The starting design is a nanobody that finds no well-defined seat on its target, a bacterial YCII-related domain-containing protein. None of these binders has been made or assayed, so every structure and binding effect here is a prediction.

Target sequence: MFIIDLKYIVPLEQLDEHMAAHVKYLDKYYKADVFIMSGRKVPRTGGIILAQADSKEILEKIIADDPFHQHKLAKFTITEFIASQSHPDLKGLIR

Starting nanobody: EVQLVESGGGLVQAGGSLRLSCVASGITISTRLLAWYRQPPGNERDWVATIIRSSIEYADSVKGRFTVSRDNAKNTLYLQMNSLEPEDTATYYCWDYDLNIWGQGTLVTVSS

Co-folded model of the target and the binder:
């Protein structure tokens, strides 16, 4: 399991110009069963994506497809963890 | 309290058009990320389109046929659906990204 931490490095107005394309990108990887959930940080300094992938290297290629990565709008940090516990409603989604 | 209320669904023949409305209350829609989703009968909810400010993205399956717009004075988001196909039959929802709030949905049925 992975946490992808996005730290915005440009003004929000620039993020918003690409936000619709970013949401389309997220839908692609939700449908591929790679992304489990995502959202904005509070306050809006970035975003969080909870992901499952076979390796960090595969996930890095998926991140490179993100418009926010392609346009250099955010710094991406990947943290790997073992999902040893979960809410029962999530057990069917986690590999 | 924030609410999104969809309307404008109904029965339409293939090749026809409908315009859906999503009226927002408790928020001002002008700068918000809003989206249309649809759920075909017995299937998962599918992304249709997203709007934020002047930036709009469409799912490939609806691009060129559907148009998103908004009327800030009426605090209303629109989905203009043209050249409708039976595969467009679904319950259509509007969604606010920041609050993760959905409307109740409006049913669109496209008959062949």

Residues are numbered sequentially along each chain, without an antibody numbering scheme. All edits are in the nanobody, and each mutant is built on and compared with the best design so far, the incumbent.

## Mutant 1: T50I/E57V

Thr50 and Glu57 lie in CDR2 and, without a settled pose, have no assignable partners. With both made hydrophobic, predicted affinity is higher, and this becomes the incumbent. Ile50 lies against the target's helical residues Ala20, Val23 and Lys24, while Val57 touches Ala20. Covering this largely nonpolar patch probably helps, though the pair does not show which edit matters.

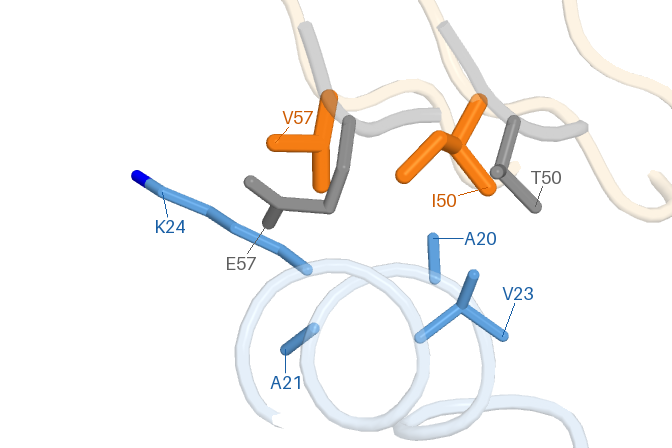
T50I/E57V, with old side chains in gray, new ones in orange, and target Ala20, Ala21, Val23 and Lys24 in blue. Only one of the repeated predictions is pictured each time, with dashes for its possible hydrogen bonds; a bond that most other predictions lack is treated as absent in the text.

## Mutant 2: I50T/Y97F

Ile50 reverts to threonine, and CDR3's Tyr97, which rests on target Met19 and Val23, loses its hydroxyl. Predicted binding is much weaker, and no reliable pose remains. Poorer nonpolar cover at position 50 is a plausible cause, but either edit could be responsible.

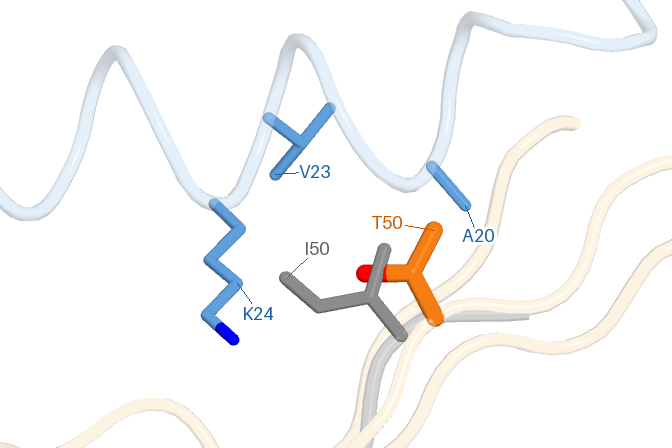
I50T beside target Ala20, Val23 and Lys24.

## Mutant 3: V57T/D98R

Val57, on target Ala20, becomes threonine, while CDR3's Asp98, salt-bridged to target Arg40, becomes arginine. The pair gives far lower predicted affinity and an uncertain placement. I suspect repulsion between the two arginines, although the added polarity at 57 may contribute.

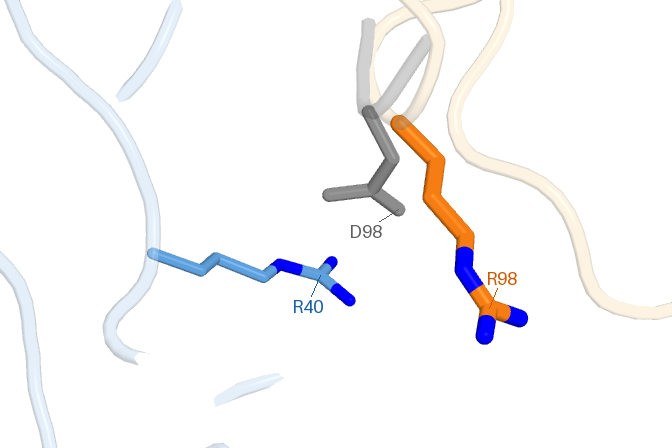
D98R near target Arg40, with the mutant laid onto the incumbent's pose.

## Mutant 4: Y97N

Asparagine replaces the Tyr97 ring that covers target Met19 and Val23. Predicted binding comes out much weaker, with no dependable docking. A short polar amide is probably a poor substitute for a broad ring against these greasy side chains.

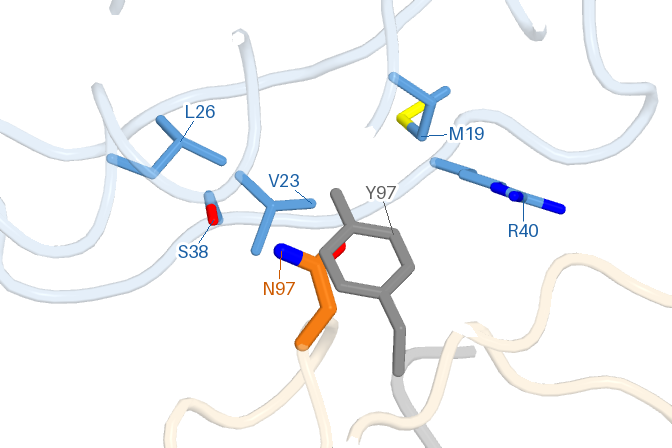
Y97N among target Met19, Val23, Leu26, Ser38 and Arg40.

## Mutant 5: I50P/V57A

Ile50 and Val57, which share target Ala20 as a partner, become proline and alanine. Predicted affinity is far lower, and the nanobody loses its defined position. Both edits remove nonpolar bulk, and proline may also disturb the nanobody's strand by taking away a backbone hydrogen-bond donor.

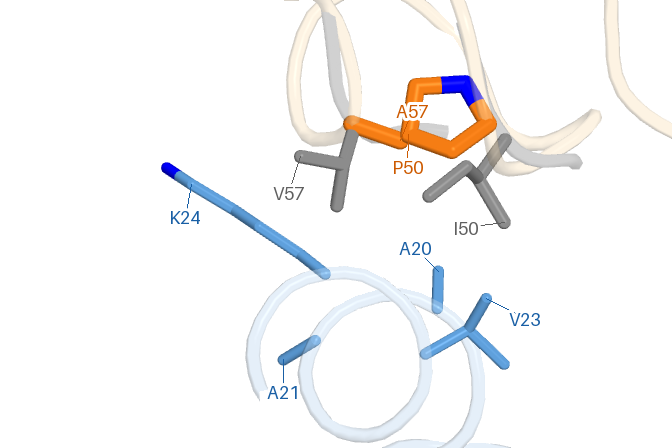
I50P/V57A overlaid on the incumbent's pose, with target Ala20, Ala21, Val23 and Lys24.

## Mutant 6: W95Y

Trp95 in CDR3, which leans on target Val23, is exchanged for tyrosine. The result is much weaker predicted binding and no trustworthy pose. An aromatic ring alone is apparently insufficient; the indole's size or shape may matter.

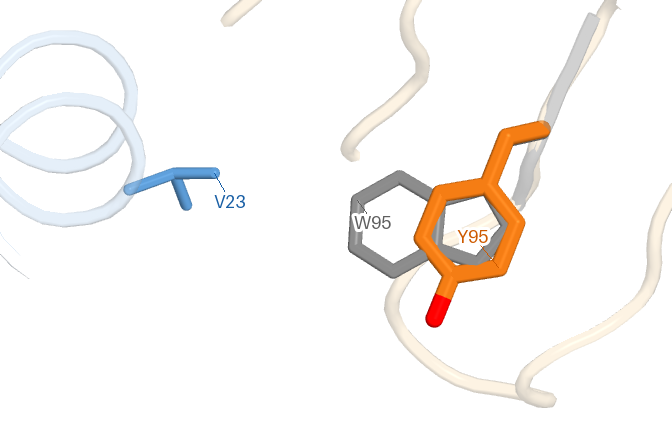
W95Y and target Val23, with the mutant superposed on the incumbent's pose.

## Mutant 7: Y97V

Tyr97, over target Met19 and Val23, now becomes valine. Predicted affinity is much lower, and the complex is poorly defined. Since neither a small polar nor a small hydrophobic residue serves, the ring's reach is probably what counts.

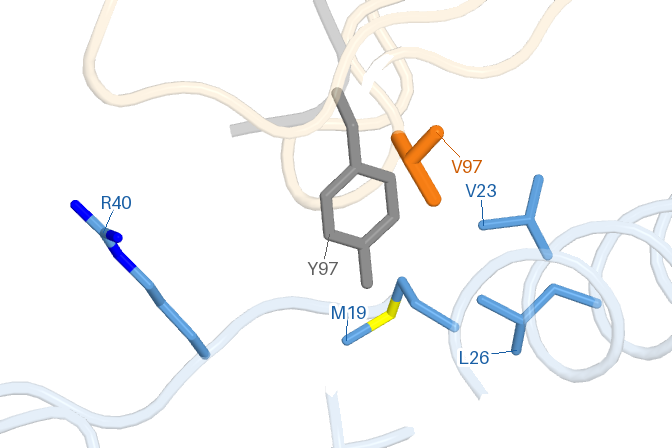
Y97V with target Met19, Val23, Leu26 and Arg40.

## Mutant 8: S30E/V57E

Ser30 in CDR1 has no persistent target partner, and Val57 touches target Ala20. Both become glutamate, restoring the starting residue at 57. Predicted binding is stronger, and both edits are kept.

Glu57 runs along target Ala20, Ala21 and Lys24 and forms a salt bridge with that lysine, while Glu30 makes no lasting contact. The bridge is the likelier explanation, though the edits are not separated.

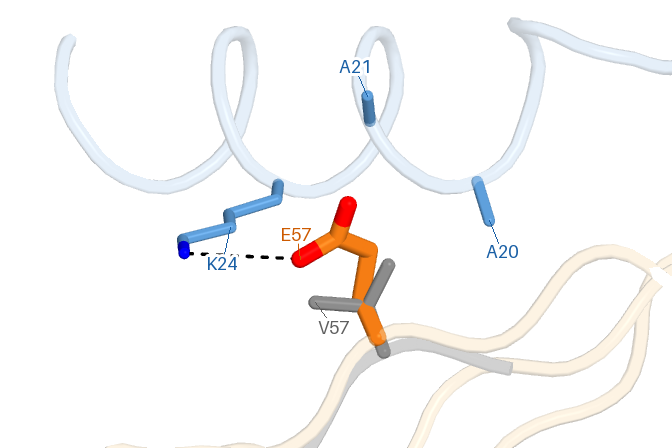
V57E alongside target Ala20, Ala21 and Lys24.

## Mutant 9: R53K

Arg53 in CDR2, which forms a salt bridge with target Asp16, becomes lysine. This gives higher predicted affinity and a new incumbent. Lys53 keeps the bridge; elsewhere, Trp95 picks up packing against target Val23, and framework Trp47 loses a hydrogen bond to target Asp27. The interface may shift a little, but the contacts do not clearly explain the gain.

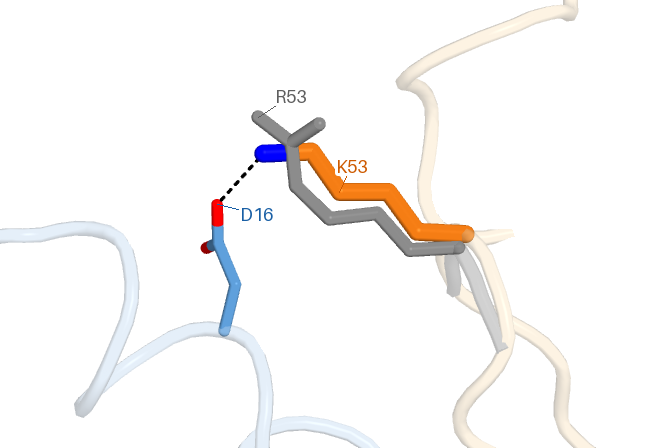
R53K next to target Asp16.

## Mutant 10: D98N

Asp98, paired with target Arg40, is swapped for its neutral amide. Predicted binding is far weaker. Asn98 only grazes the arginine, and a new hydrogen bond from framework Tyr37 to target Asp27 does not compensate. Because side-chain size hardly changes, the negative charge looks like the important feature.

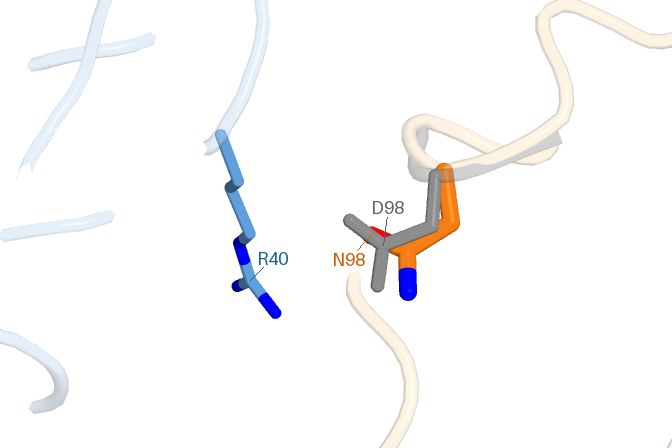
D98N facing target Arg40.

## Mutant 11: I50T

Ile50, seated on target Ala20, Val23 and Lys24, becomes threonine, this time alone. Predicted affinity is much lower, and the pose becomes indeterminate. Threonine is also branched, but smaller and polar, so this position appears to need hydrophobic bulk. That supports a role for Ile50 in the first mutant's gain.

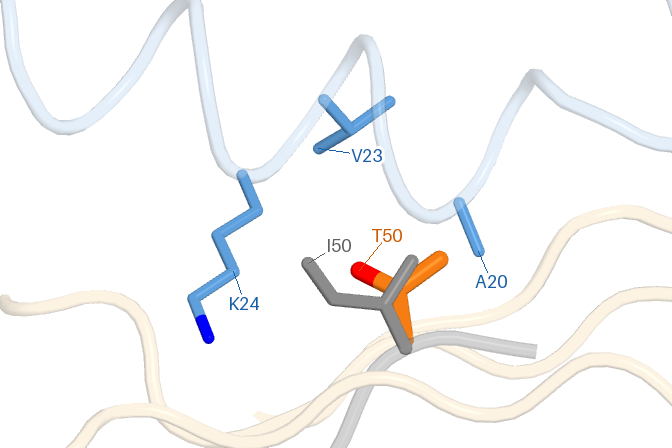
I50T against target Ala20, Val23 and Lys24.

## Mutant 12: W95V

Valine takes the place of Trp95, which contacts target Val23. Predicted binding is weaker. Val95 holds no consistent contact, Ile50 leaves target Lys24, and Tyr97 leaves target Met19 and Arg40, although Trp47 regains its hydrogen bond to target Asp27. Together with the tyrosine result, this suggests that the indole both fills space and helps position its neighbors.

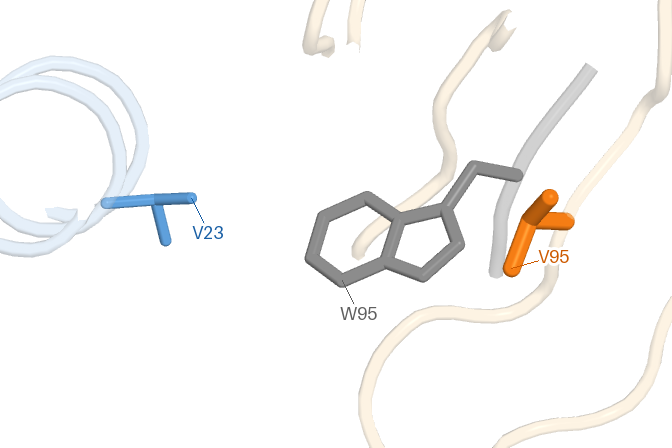
W95V near target Val23.

## Mutant 13: S55I/D98Y

Ser55 in CDR2 hydrogen-bonds to the backbone of target Glu17, and Asp98 pairs with target Arg40. With isoleucine and tyrosine in their places, predicted affinity is far lower.

Each new side chain still touches the same partner, but the polar interaction is gone. Trp47 also comes off target Asp27 and Glu57 off target Ala21, while Tyr37 gains a hydrogen bond to Asp27. Given D98N, the lost salt bridge could be explanation enough, so the cost of S55I is unclear.

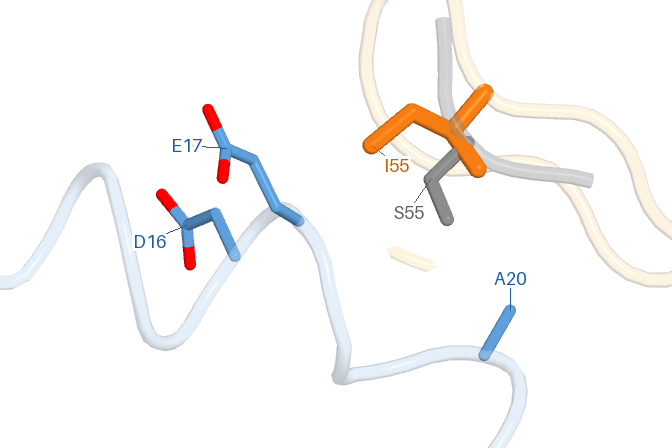
S55I with target Asp16, Glu17 and Ala20.

## Mutant 14: I52A

Ile52 in CDR2, which presses on target Asp16 and Met19, is shortened to alanine. Predicted binding is much stronger, and this mutant takes over as incumbent.

Ala52 merely brushes target Met19 and Ala20, but its surroundings rearrange. Ser54 gains a hydrogen bond to the backbone of target Asp16, and Tyr37 gains one to target Asp27. Lys53 trades its salt bridge with Asp16 for packing, and Ser55 gives up its bond to the target's Glu17 backbone. My reading is that isoleucine props the loop away from the helix, whereas alanine lets it settle.

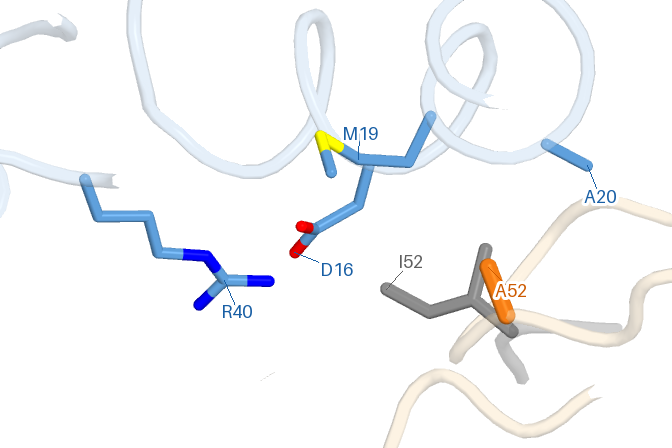
I52A amid target Asp16, Met19, Ala20 and Arg40.

## Mutant 15: I56T

Ile56 in CDR2, in only glancing contact with target Ala20, becomes threonine. Predicted affinity is essentially unchanged, and the incumbent stays. Thr56 is just as peripheral, which probably explains why an exchange so costly at position 50 is tolerated here.

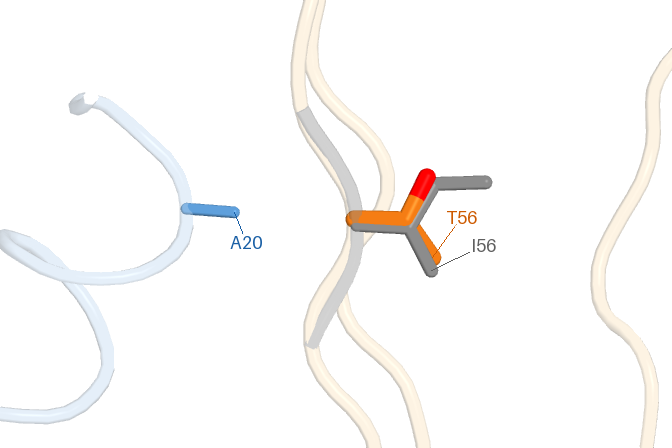
I56T beside target Ala20.

## Mutant 16: S54A/S55L

Ser54 hydrogen-bonds to the target backbone at Asp16; Ser55 now does so at Asp16 and Ala20 while touching Glu17. Changing them to alanine and leucine makes predicted binding much weaker.

Ala54 disengages, Leu55 keeps only the Glu17 contact, and Glu57 loses its packing against target Lys24. Several gains do not make up for this: Ala52 meets target Ala20, Lys53 bridges to Asp16 again, and the nanobody's Arg45 backbone bonds to target Lys31. The hydroxyls likely fasten the loop to the helix, though their separate contributions are unknown.

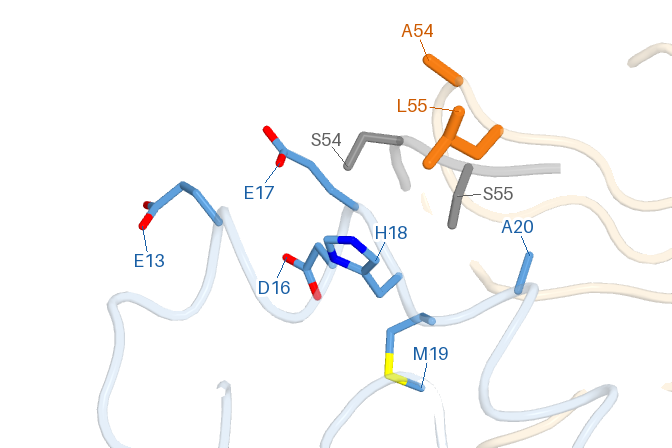
S54A/S55L along target Glu13 and Asp16 through Ala20.

## Mutant 17: E57K

Glu57, lying over target Ala20 and Ala21 and salt-bridged to Lys24, becomes lysine. Predicted affinity ends up far lower. Lys57 still reaches both alanines but loses the target lysine altogether, presumably because attraction has turned into repulsion.

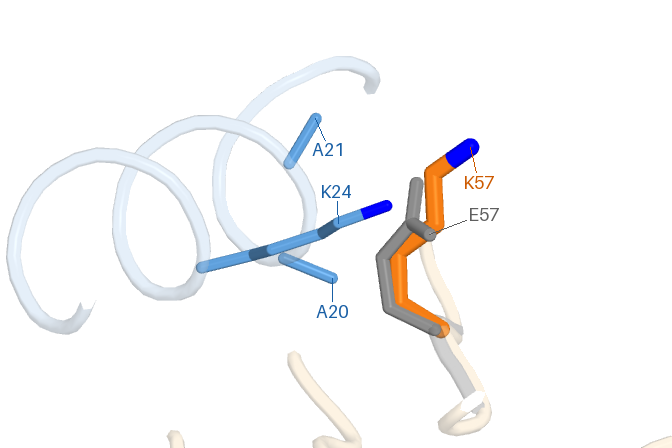
E57K with target Ala20, Ala21 and Lys24.

## The final design and what the target wants

The best design is mutant 14, which carries S30E/T50I/I52A/R53K relative to the start. It has a confidently modelled interface and much stronger predicted binding than the starting nanobody.

Final sequence: EVQLVESGGGLVQAGGSLRLSCVASGITIETRLLAWYRQPPGNERDWVAIIAKSSIEYADSVKGRFTVSRDNAKNTLYLQMNSLEPEDTATYYCWDYDLNIWGQGTLVTVSS

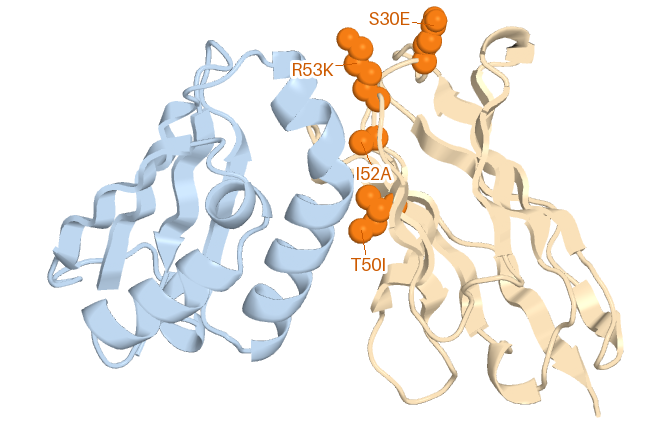
The whole final complex, with the target in pale blue, the nanobody in pale orange, and side chains that differ from the start as orange spheres.

The predictions favor a hydrophobic center over the target's helical Met19, Ala20 and Val23. The nanobody supplies it with aliphatic Ile50 and the large rings of Trp95 and Tyr97, joined by Leu33. Around that center, they favor acids opposite the target's basic residues: Glu57 for Lys24 and Asp98 for Arg40. The framework also takes part, with Asp46 bridging to target Lys31 and Tyr37 and Trp47 meeting target Asp27, though these positions, like Leu33, are never edited.

In CDR2, the preference is for a small residue at 52, with serines at 54 and 55 to hydrogen-bond to the target backbone. Lysine is preferred to arginine at 53, position 56 accepts threonine, and the value of Glu30 is unresolved. For predicted affinity, the things to avoid are a small polar residue at 50, smaller side chains at 95 or 97, bulk at 52, losing both serine hydroxyls, a positive charge at 57, and removing the negative charge at 98.